Side-chain replacements in a minibinder against a bacterial DUF1569 protein

The target was a bacterial protein containing a DUF1569 domain, and the sequence used may represent just one domain of it.

Target sequence: MKSLHHPSDREAIMNRLGRLSPDSPRKWGRMTAAEMVCHLADSFRVAMGEIPCPDRSTLGRRTLVKWLVIYAPLPIPKGKVETAPEMKATSPHQFDRDLATLKEILQRFADKSLTSEWQAHPAFGKLSGKEWSILGYKHMDHHLQQFGV

The binder was a 64-residue minibinder with three helices.

Starting design: DEELDRYLDILREAMDSEDFDPDLVMTAIKYVLRFIRENSPDDPQVKRARRVIREILEKQDGIF

Here is the predicted structure of the unmutated complex.
């Protein structure tokens, strides 16, 4: 399983971020590249408890959907899944600064111990640090593909 | 593999009801994911299993 706490997996993600520009062509969905950068940063802020979120989980989400998203060798479905509002809390300001902020937040996420306390996911409920890191990799990969990188 | 088809039906049915047996659903998930992992991606049964999972995930909102 790829994970953002694995140095080589994180380096691959960082290299792909380096190819992103405000002009990167969008493959699906409605986010701009600038909004996507802010969205990814907010997703890590939620994981680390910096943006509080309500529990919207159900038994099906905590069991079936969580396992399929995190552990299935499948990409996140393109263009059909709405984003949680707490993961869209930040508006774009300046692309280069927002991208640098995302890279710094990603490093902070990777420096947080897997065994420390992590905020529950708004849809899936409680996640371990390992699960957050696997999900984080898949989520980054999904949005980087969305913009051709 | 008739066992794969039975487990895929269990997963589909679980999405339509909150009144499912969680232990059975977890058994079905583990079987289906192992089947996908241990078989060729070109296998028609693997392609079908992946399609069922994608359909389940496409019904979800607010999970990212």
């Amino acid at each position: 399983m790829k994970s953002l706490h694995h140095p080589s997996d994180r380096e691959a993600i960082m290299n792909r971020l380096g190819r992103l520009s405000p002009d990167s062509p969008r493959k699906w969905g409605r986010m701009t590249a600038a909004e996507m950068v802010c969205h990814l940063a907010d997703s890590f802020r939620v994981a680390m408890g910096e943006i509080p979120c309500p529990d919207r989980s159900t038994l099906g989400r905590r069991t079936l959907v969580k396992w399929l998203v995190i552990y299935a060798p499948l990409p996140i479905p393109k263009g059909k899944v709405e984003t949680a509002p707490e993961m869209k809390a930040t508006s774009p300001h300046q692309f280069d600064r927002d991208l640098a902020t995302l890279k710094e937040i990603l490093q902070r996420f990777a420096d947080k111990s897997l065994t420390s306390e992590w905020q529950a996911h708004p849809a899936f409920g409680k996640l371990s640090g390992k699960e957050w890191s696997i999900l984080g990799y898949k989520h980054m990969d999904h949005h980087l593909q969305q913009f051709g990188v | 593999d008739e066992e794969l088809d039975r487990y895929l039906d269990i997963l589909r049915e679980a999405m339509d009801s909150e009144d499912f047996d969680p232990d059975l659903v977890m058994t079905a998930i583990k079987y289906v994911l192992r089947f996908i992992r241990e078989n060729s991606p070109d296998d028609p049964q693997v392609k079908r299993a992946r399609r069922v999972i994608r359909e389940i995930l496409e019904k979800q909102d607010g999970i990212f």

The site on the target centred on a largely hydrophobic helical stretch from Leu59 to Tyr71, followed by a loop containing Pro73, Leu74 and Pro77 and continuing through Val81 to Ala84. The binder's second and third helices lay against this surface, while its C-terminal tail reached toward the target's Phe124 and His139.

All structures here were computed, and every outcome reflects how a structure prediction model scored the interface, with nothing measured. Each design was compared with the parent sequence, meaning the best one found up to that point.

1. F20Q had an essentially neutral predicted effect. The binder's Phe20, in the loop after the first helix, had rested on the target's Leu59 and Gly60, whereas glutamine only grazed Leu59. Other contacts shifted too: the binder's Glu18 gained a salt bridge to the target's Arg62, while some hydrophobic packing along the second helix disappeared. These gains and losses may have cancelled, and the parent sequence was kept.

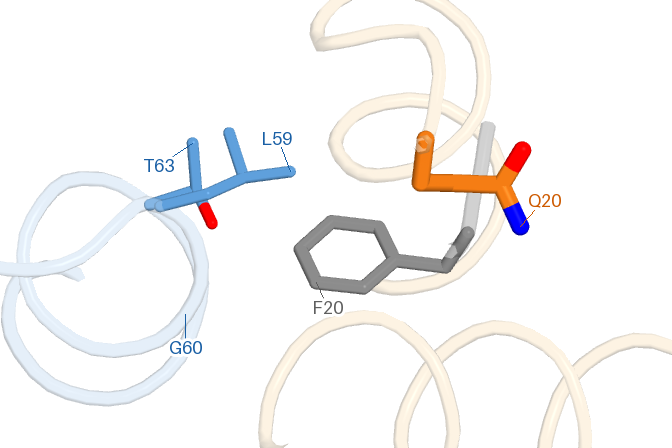
F20Q beside the target's Leu59, Gly60 and Thr63, with the old side chain in gray, the new one in orange and target residues in blue. These views use one predicted model apiece and draw its polar contacts as dashes; only those that persist from model to model count as bonds in the text.

2. R50F was inferior by the score. Arg50, in the binder's third helix, had hydrogen-bonded to the backbone of the target's Pro73 and packed against Leu74. Phenylalanine kept the packing but had no side-chain donor for the bond. The binder's second helix also lost contacts with the target's Trp67, Tyr71 and Pro73, so the ring may have disturbed the fit more widely.

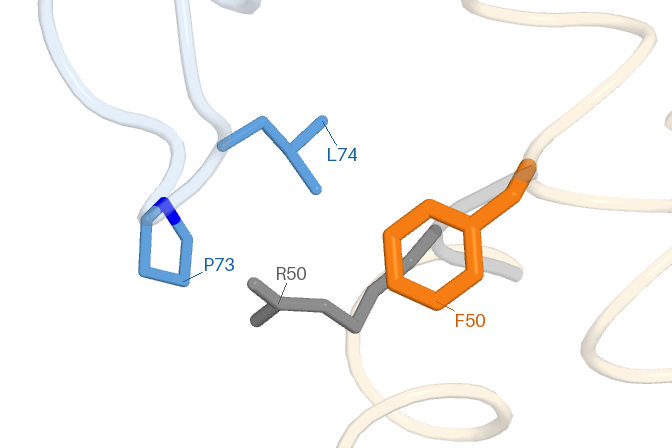
R50F with the target's Pro73 and Leu74.

3. R50Q left the score about where it was. Glutamine also stayed against the target's Leu74 and gave up the bond to Pro73, but nothing changed elsewhere. The hydrogen bond therefore seemed dispensable, and its loss alone was an unlikely explanation for the phenylalanine result. Arg50 remained in the parent sequence.

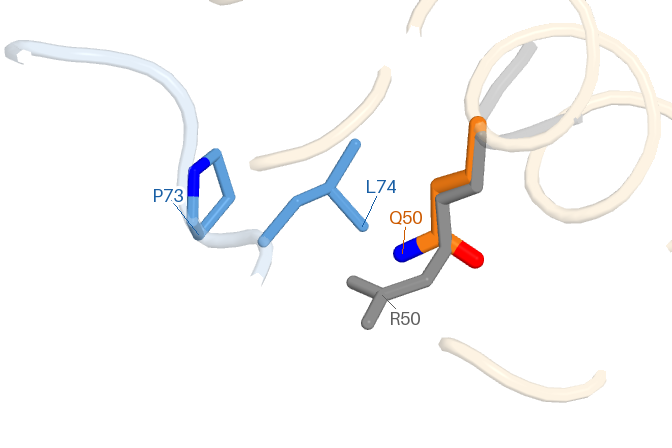
R50Q near the target's Pro73 and Leu74.

4. For R37Y, the predicted effect was positive. Arg37, in the binder's second helix, had made no steady contact with the target. Tyrosine packed against the target's Pro73 and formed a hydrogen bond to the backbone of Tyr71. Aromatic rings sit well on proline, and the hydroxyl adds a polar anchor, so both features plausibly helped. This design became the parent sequence.

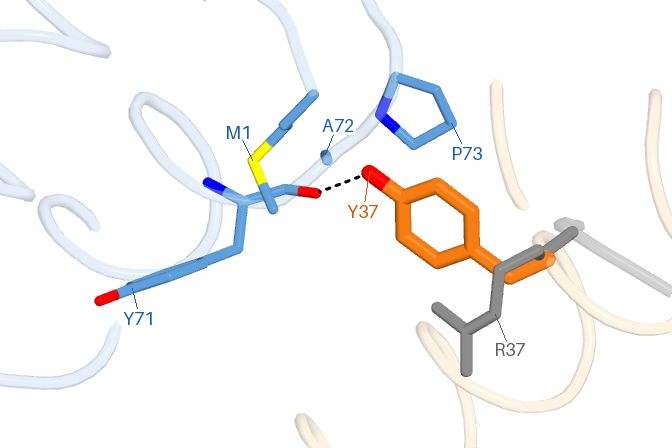
R37Y with the target's Met1, Tyr71, Ala72 and Pro73.

5. F20S had a negative predicted effect. Like glutamine, serine lost the packing on the target's Leu59 and Gly60 and only brushed Leu59. The binder's first helix gained contacts around Gly60, but its second helix lost some with Thr63, Leu64 and Tyr71. Serine's small size may have mattered, although the contacts did not clearly separate it from glutamine, which had been tried in a different parent sequence.

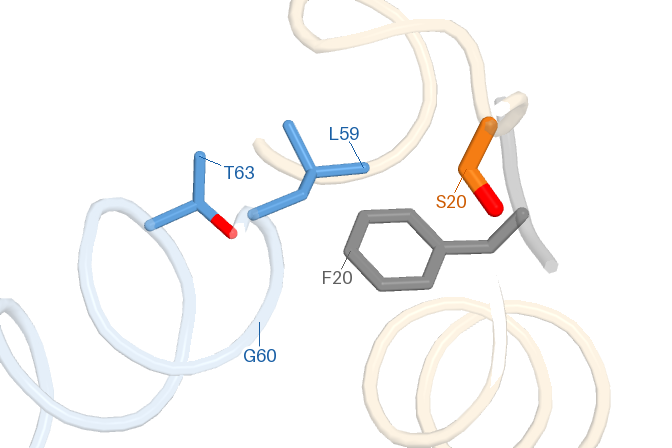
F20S alongside the target's Leu59, Gly60 and Thr63.

6. By the score, I29A was inferior to the parent sequence. Ile29, in the middle of the binder's second helix, had packed against the target's Leu64 and Trp67. Alanine scarcely reached Leu64, and the binder's Phe20 also came away from Leu59 and Gly60. Cutting the side chain to a methyl group probably left the hydrophobic centre of the interface underfilled.

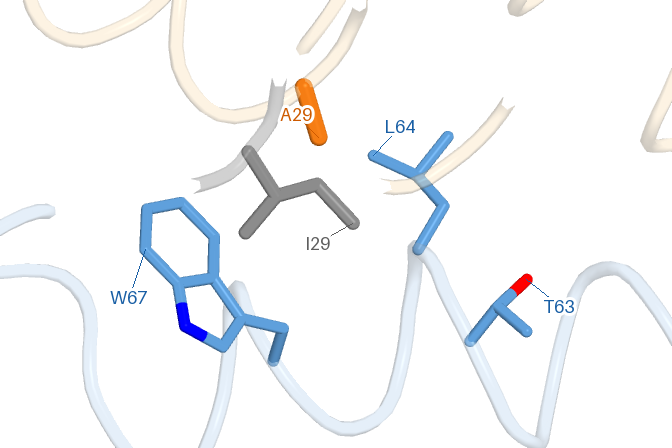
I29A facing the target's Thr63, Leu64 and Trp67.

7. The predicted effect of L11V was negative. Leu11, in the binder's first helix, touched the target's Leu64 in the parent sequence, and valine did so too. With no contact lost, the interface offered no clear explanation. Valine is shorter and less favourable in helices than leucine, which may have affected the binder's own packing.

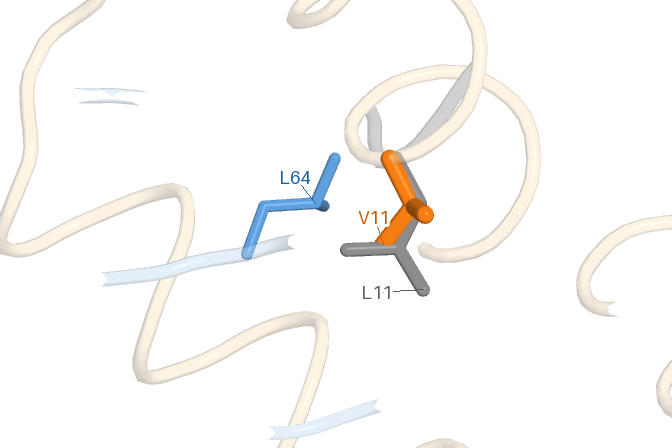
L11V next to the target's Leu64.

8. R50Y was far inferior by the score. Tyrosine, like the other replacements here, kept the target's Leu74 and lost the bond to Pro73. At a distance, the binder's tail lost a backbone hydrogen bond to the target's Glu82 and packing on Val69. The ring may have shifted how the binder sat, but the local contacts did not account for so large a drop.

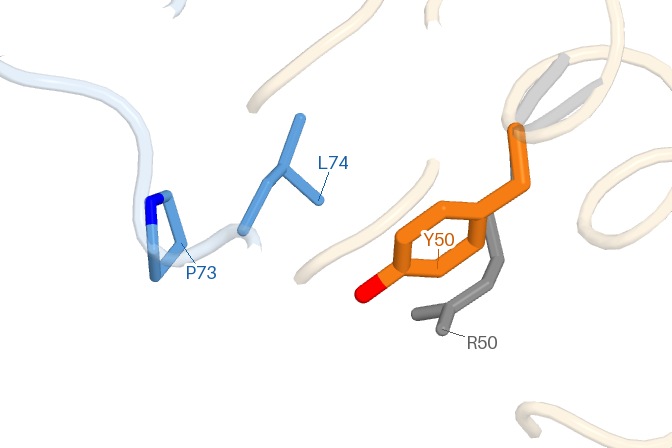
R50Y with the target's Pro73 and Leu74, the old binder laid onto the new pose.

9. Y37H proved inferior by the score. Histidine made no steady target contact, giving up both the packing on Pro73 and the bond to the Tyr71 backbone. A smaller, more polar ring apparently could not stand in for tyrosine, whose reach seemed to matter. Tyr37 was retained.

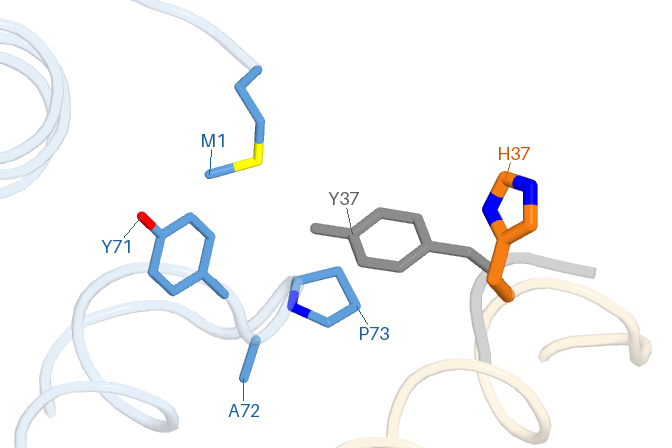
Y37H near the target's Met1, Tyr71, Ala72 and Pro73.

10. E18F+L33K had a strongly negative predicted effect. The binder's Glu18, in a loop, had lacked a steady target contact, while Leu33 in the second helix had packed on the target's Tyr71 and Ala72. The new complex could not be modelled with confidence, so no new contacts could be read from it. Placing a charge against that hydrophobic patch was a plausible cause, but neither replacement was tested alone.

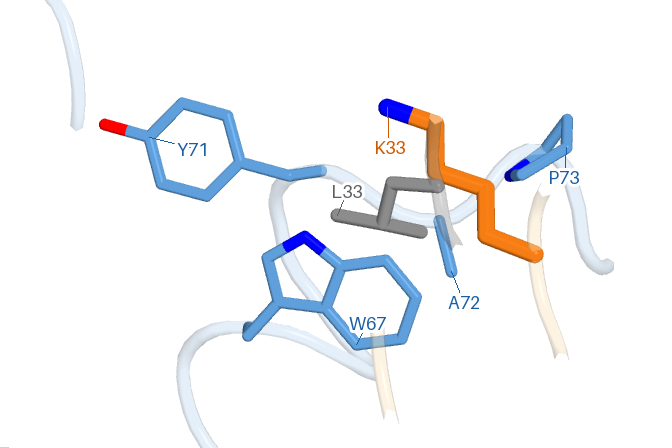
L33K with the target's Trp67, Tyr71, Ala72 and Pro73.

11. R50F+E58D, both in the binder's third helix, was much inferior by the score. Phe50 now held no steady contact with the target. Glu58 had packed against the target's Pro77, whereas the shorter aspartate only skimmed Pro77 and Lys80. Both positions thus loosened from the same target loop. R50F had already been unfavourable in an earlier parent sequence, so the share due to E58D was uncertain.

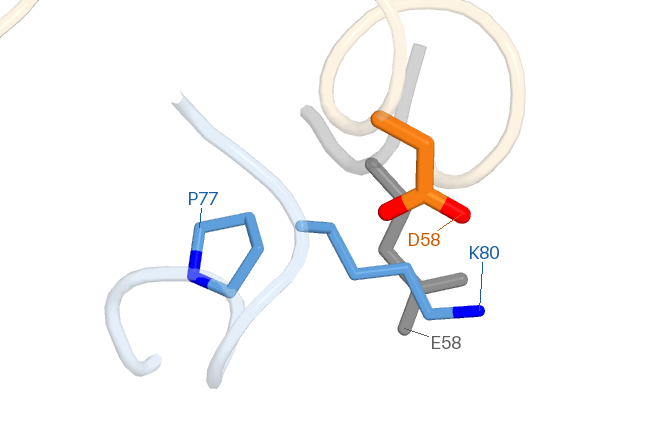
E58D beside the target's Pro77 and Lys80.

12. With R50Y+L57I, the predicted effect was negligible. Tyr50 again kept only the target's Leu74, and Ile57 in the third helix touched Leu68, Val69 and Pro77 just as leucine had. Since R50Y alone had been far inferior in this same parent sequence, L57I appeared to offset it. The tail contacts lost in design 8 survived here, though how isoleucine helped was unclear. Neither replacement was carried forward.

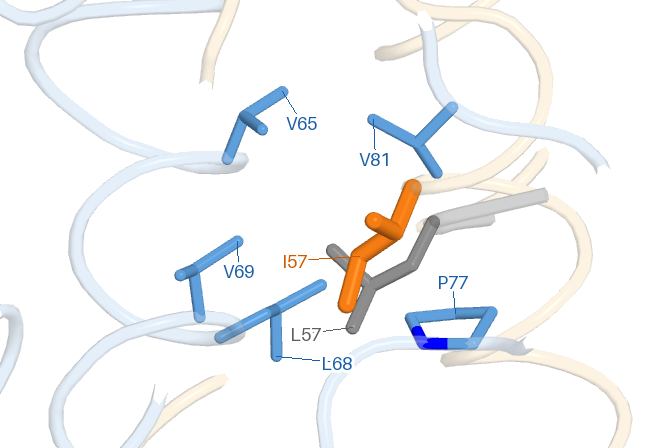
L57I among the target's Val65, Leu68, Val69, Pro77 and Val81.

13. M26R was superior by the score. Met26, in the binder's second helix, had touched the target's Thr63 and Trp67, and arginine kept only Trp67. Its long chain and flat, charged tip suit a tryptophan ring, possibly through a cation–π interaction. The binder's Val25 also gained Trp67, Ile29 gained Leu68 and Ile56 gained Leu64, although Lys30 left Trp67 and Ile63 lost its hold on Val81 and Glu82. Closer central packing may have outweighed those losses, and this design became the parent sequence.

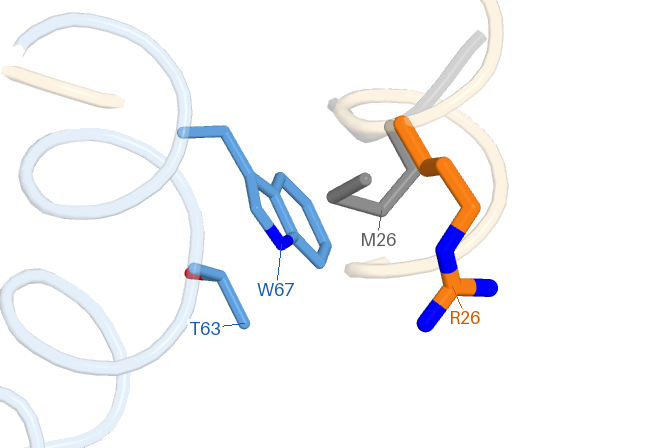
M26R with the target's Thr63 and Trp67.

14. I63L made little difference to the score. Ile63, in the binder's tail, now lay against the target's Arg61 and Phe124, and leucine kept only Phe124. The position seemed to tolerate either branching pattern in a hydrophobic side chain of this size. The parent sequence kept isoleucine.

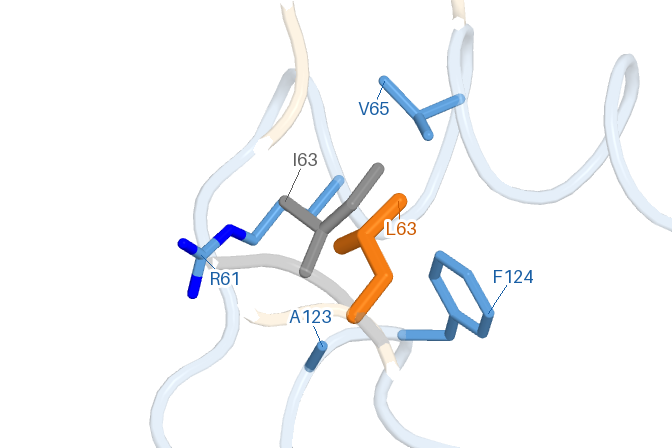
I63L near the target's Arg61, Val65, Ala123 and Phe124.

15. R26V produced a large negative predicted effect. Valine made no steady contact with the target's Trp67, which both arginine and methionine had reached. The contacts of the binder's Val25 with Trp67 and Ile29 with Leu68 vanished too, while those of Lys30 and Ile63 returned. This pattern suggested that position 26 needed a long side chain.

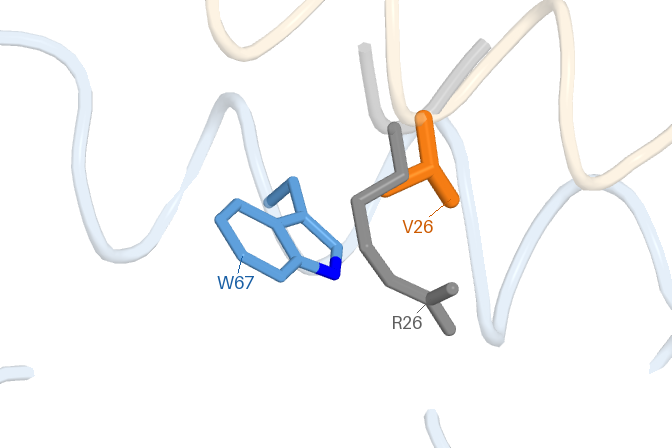
R26V opposite the target's Trp67.

16. G62V+F64L, both in the binder's tail, was superior by the score. Gly62 had only grazed the target's Arg61 and Glu82, whereas valine packed on Val69 and Val81 and formed a backbone hydrogen bond with Glu82. Leu64 gave up phenylalanine's contacts with Val69 and Pro77 but kept Ile76 and Val81, reached His139, and made backbone bonds with Glu82 and Thr83. Two aliphatic side chains may have shared this surface better than one ring, helping the backbones pair. Their separate contributions were unknown, and both were kept.

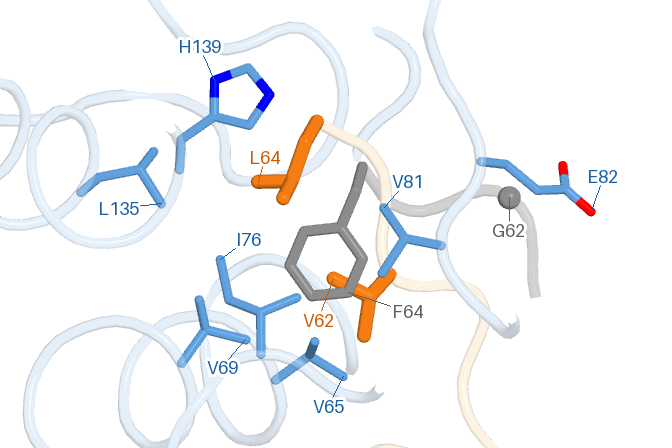
G62V+F64L with the target's Val65, Val69, Ile76, Val81, Glu82, Leu135 and His139.

That last design was the best overall. It carried M26R+R37Y+G62V+F64L, was far superior to the starting design by the score, and had a confidently predicted interface.

Final design: DEELDRYLDILREAMDSEDFDPDLVRTAIKYVLRFIYENSPDDPQVKRARRVIREILEKQDVIL

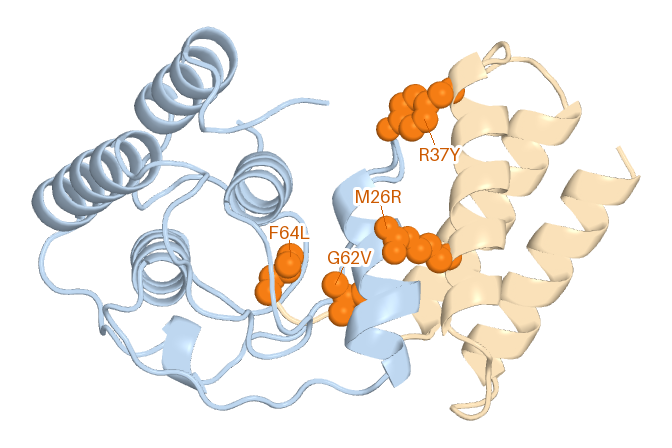
The whole final complex, with the target in pale blue, the binder in pale orange and side chains that differ from the start as orange spheres.

For this target, the predictions favored a well-filled hydrophobic centre, with the binder's Leu11, Val25, Ile29, Ile53, Ile56 and Leu57 covering the target's Leu64, Trp67 and Leu68, and Leu33 resting on Tyr71 and Ala72. Around it, they favored a long side chain at binder position 26, best of all arginine, against Trp67, and tyrosine at 37 to reach Pro73 and the Tyr71 backbone. In the tail, they favored valine at 62 together with leucine at 64, packed around the target's Val81 with backbone bonds to Glu82 and Thr83. Position 63 accepted isoleucine or leucine, and glutamine was tolerated at 20 and 50.

The predictions argued against smaller side chains at binder positions 11, 26, 29 and 37, and against serine at 20. Aromatic rings at 50 were unfavourable except when tyrosine came with Ile57. Lysine at 33 and aspartate at 58 also warranted caution, though each appeared only alongside another replacement.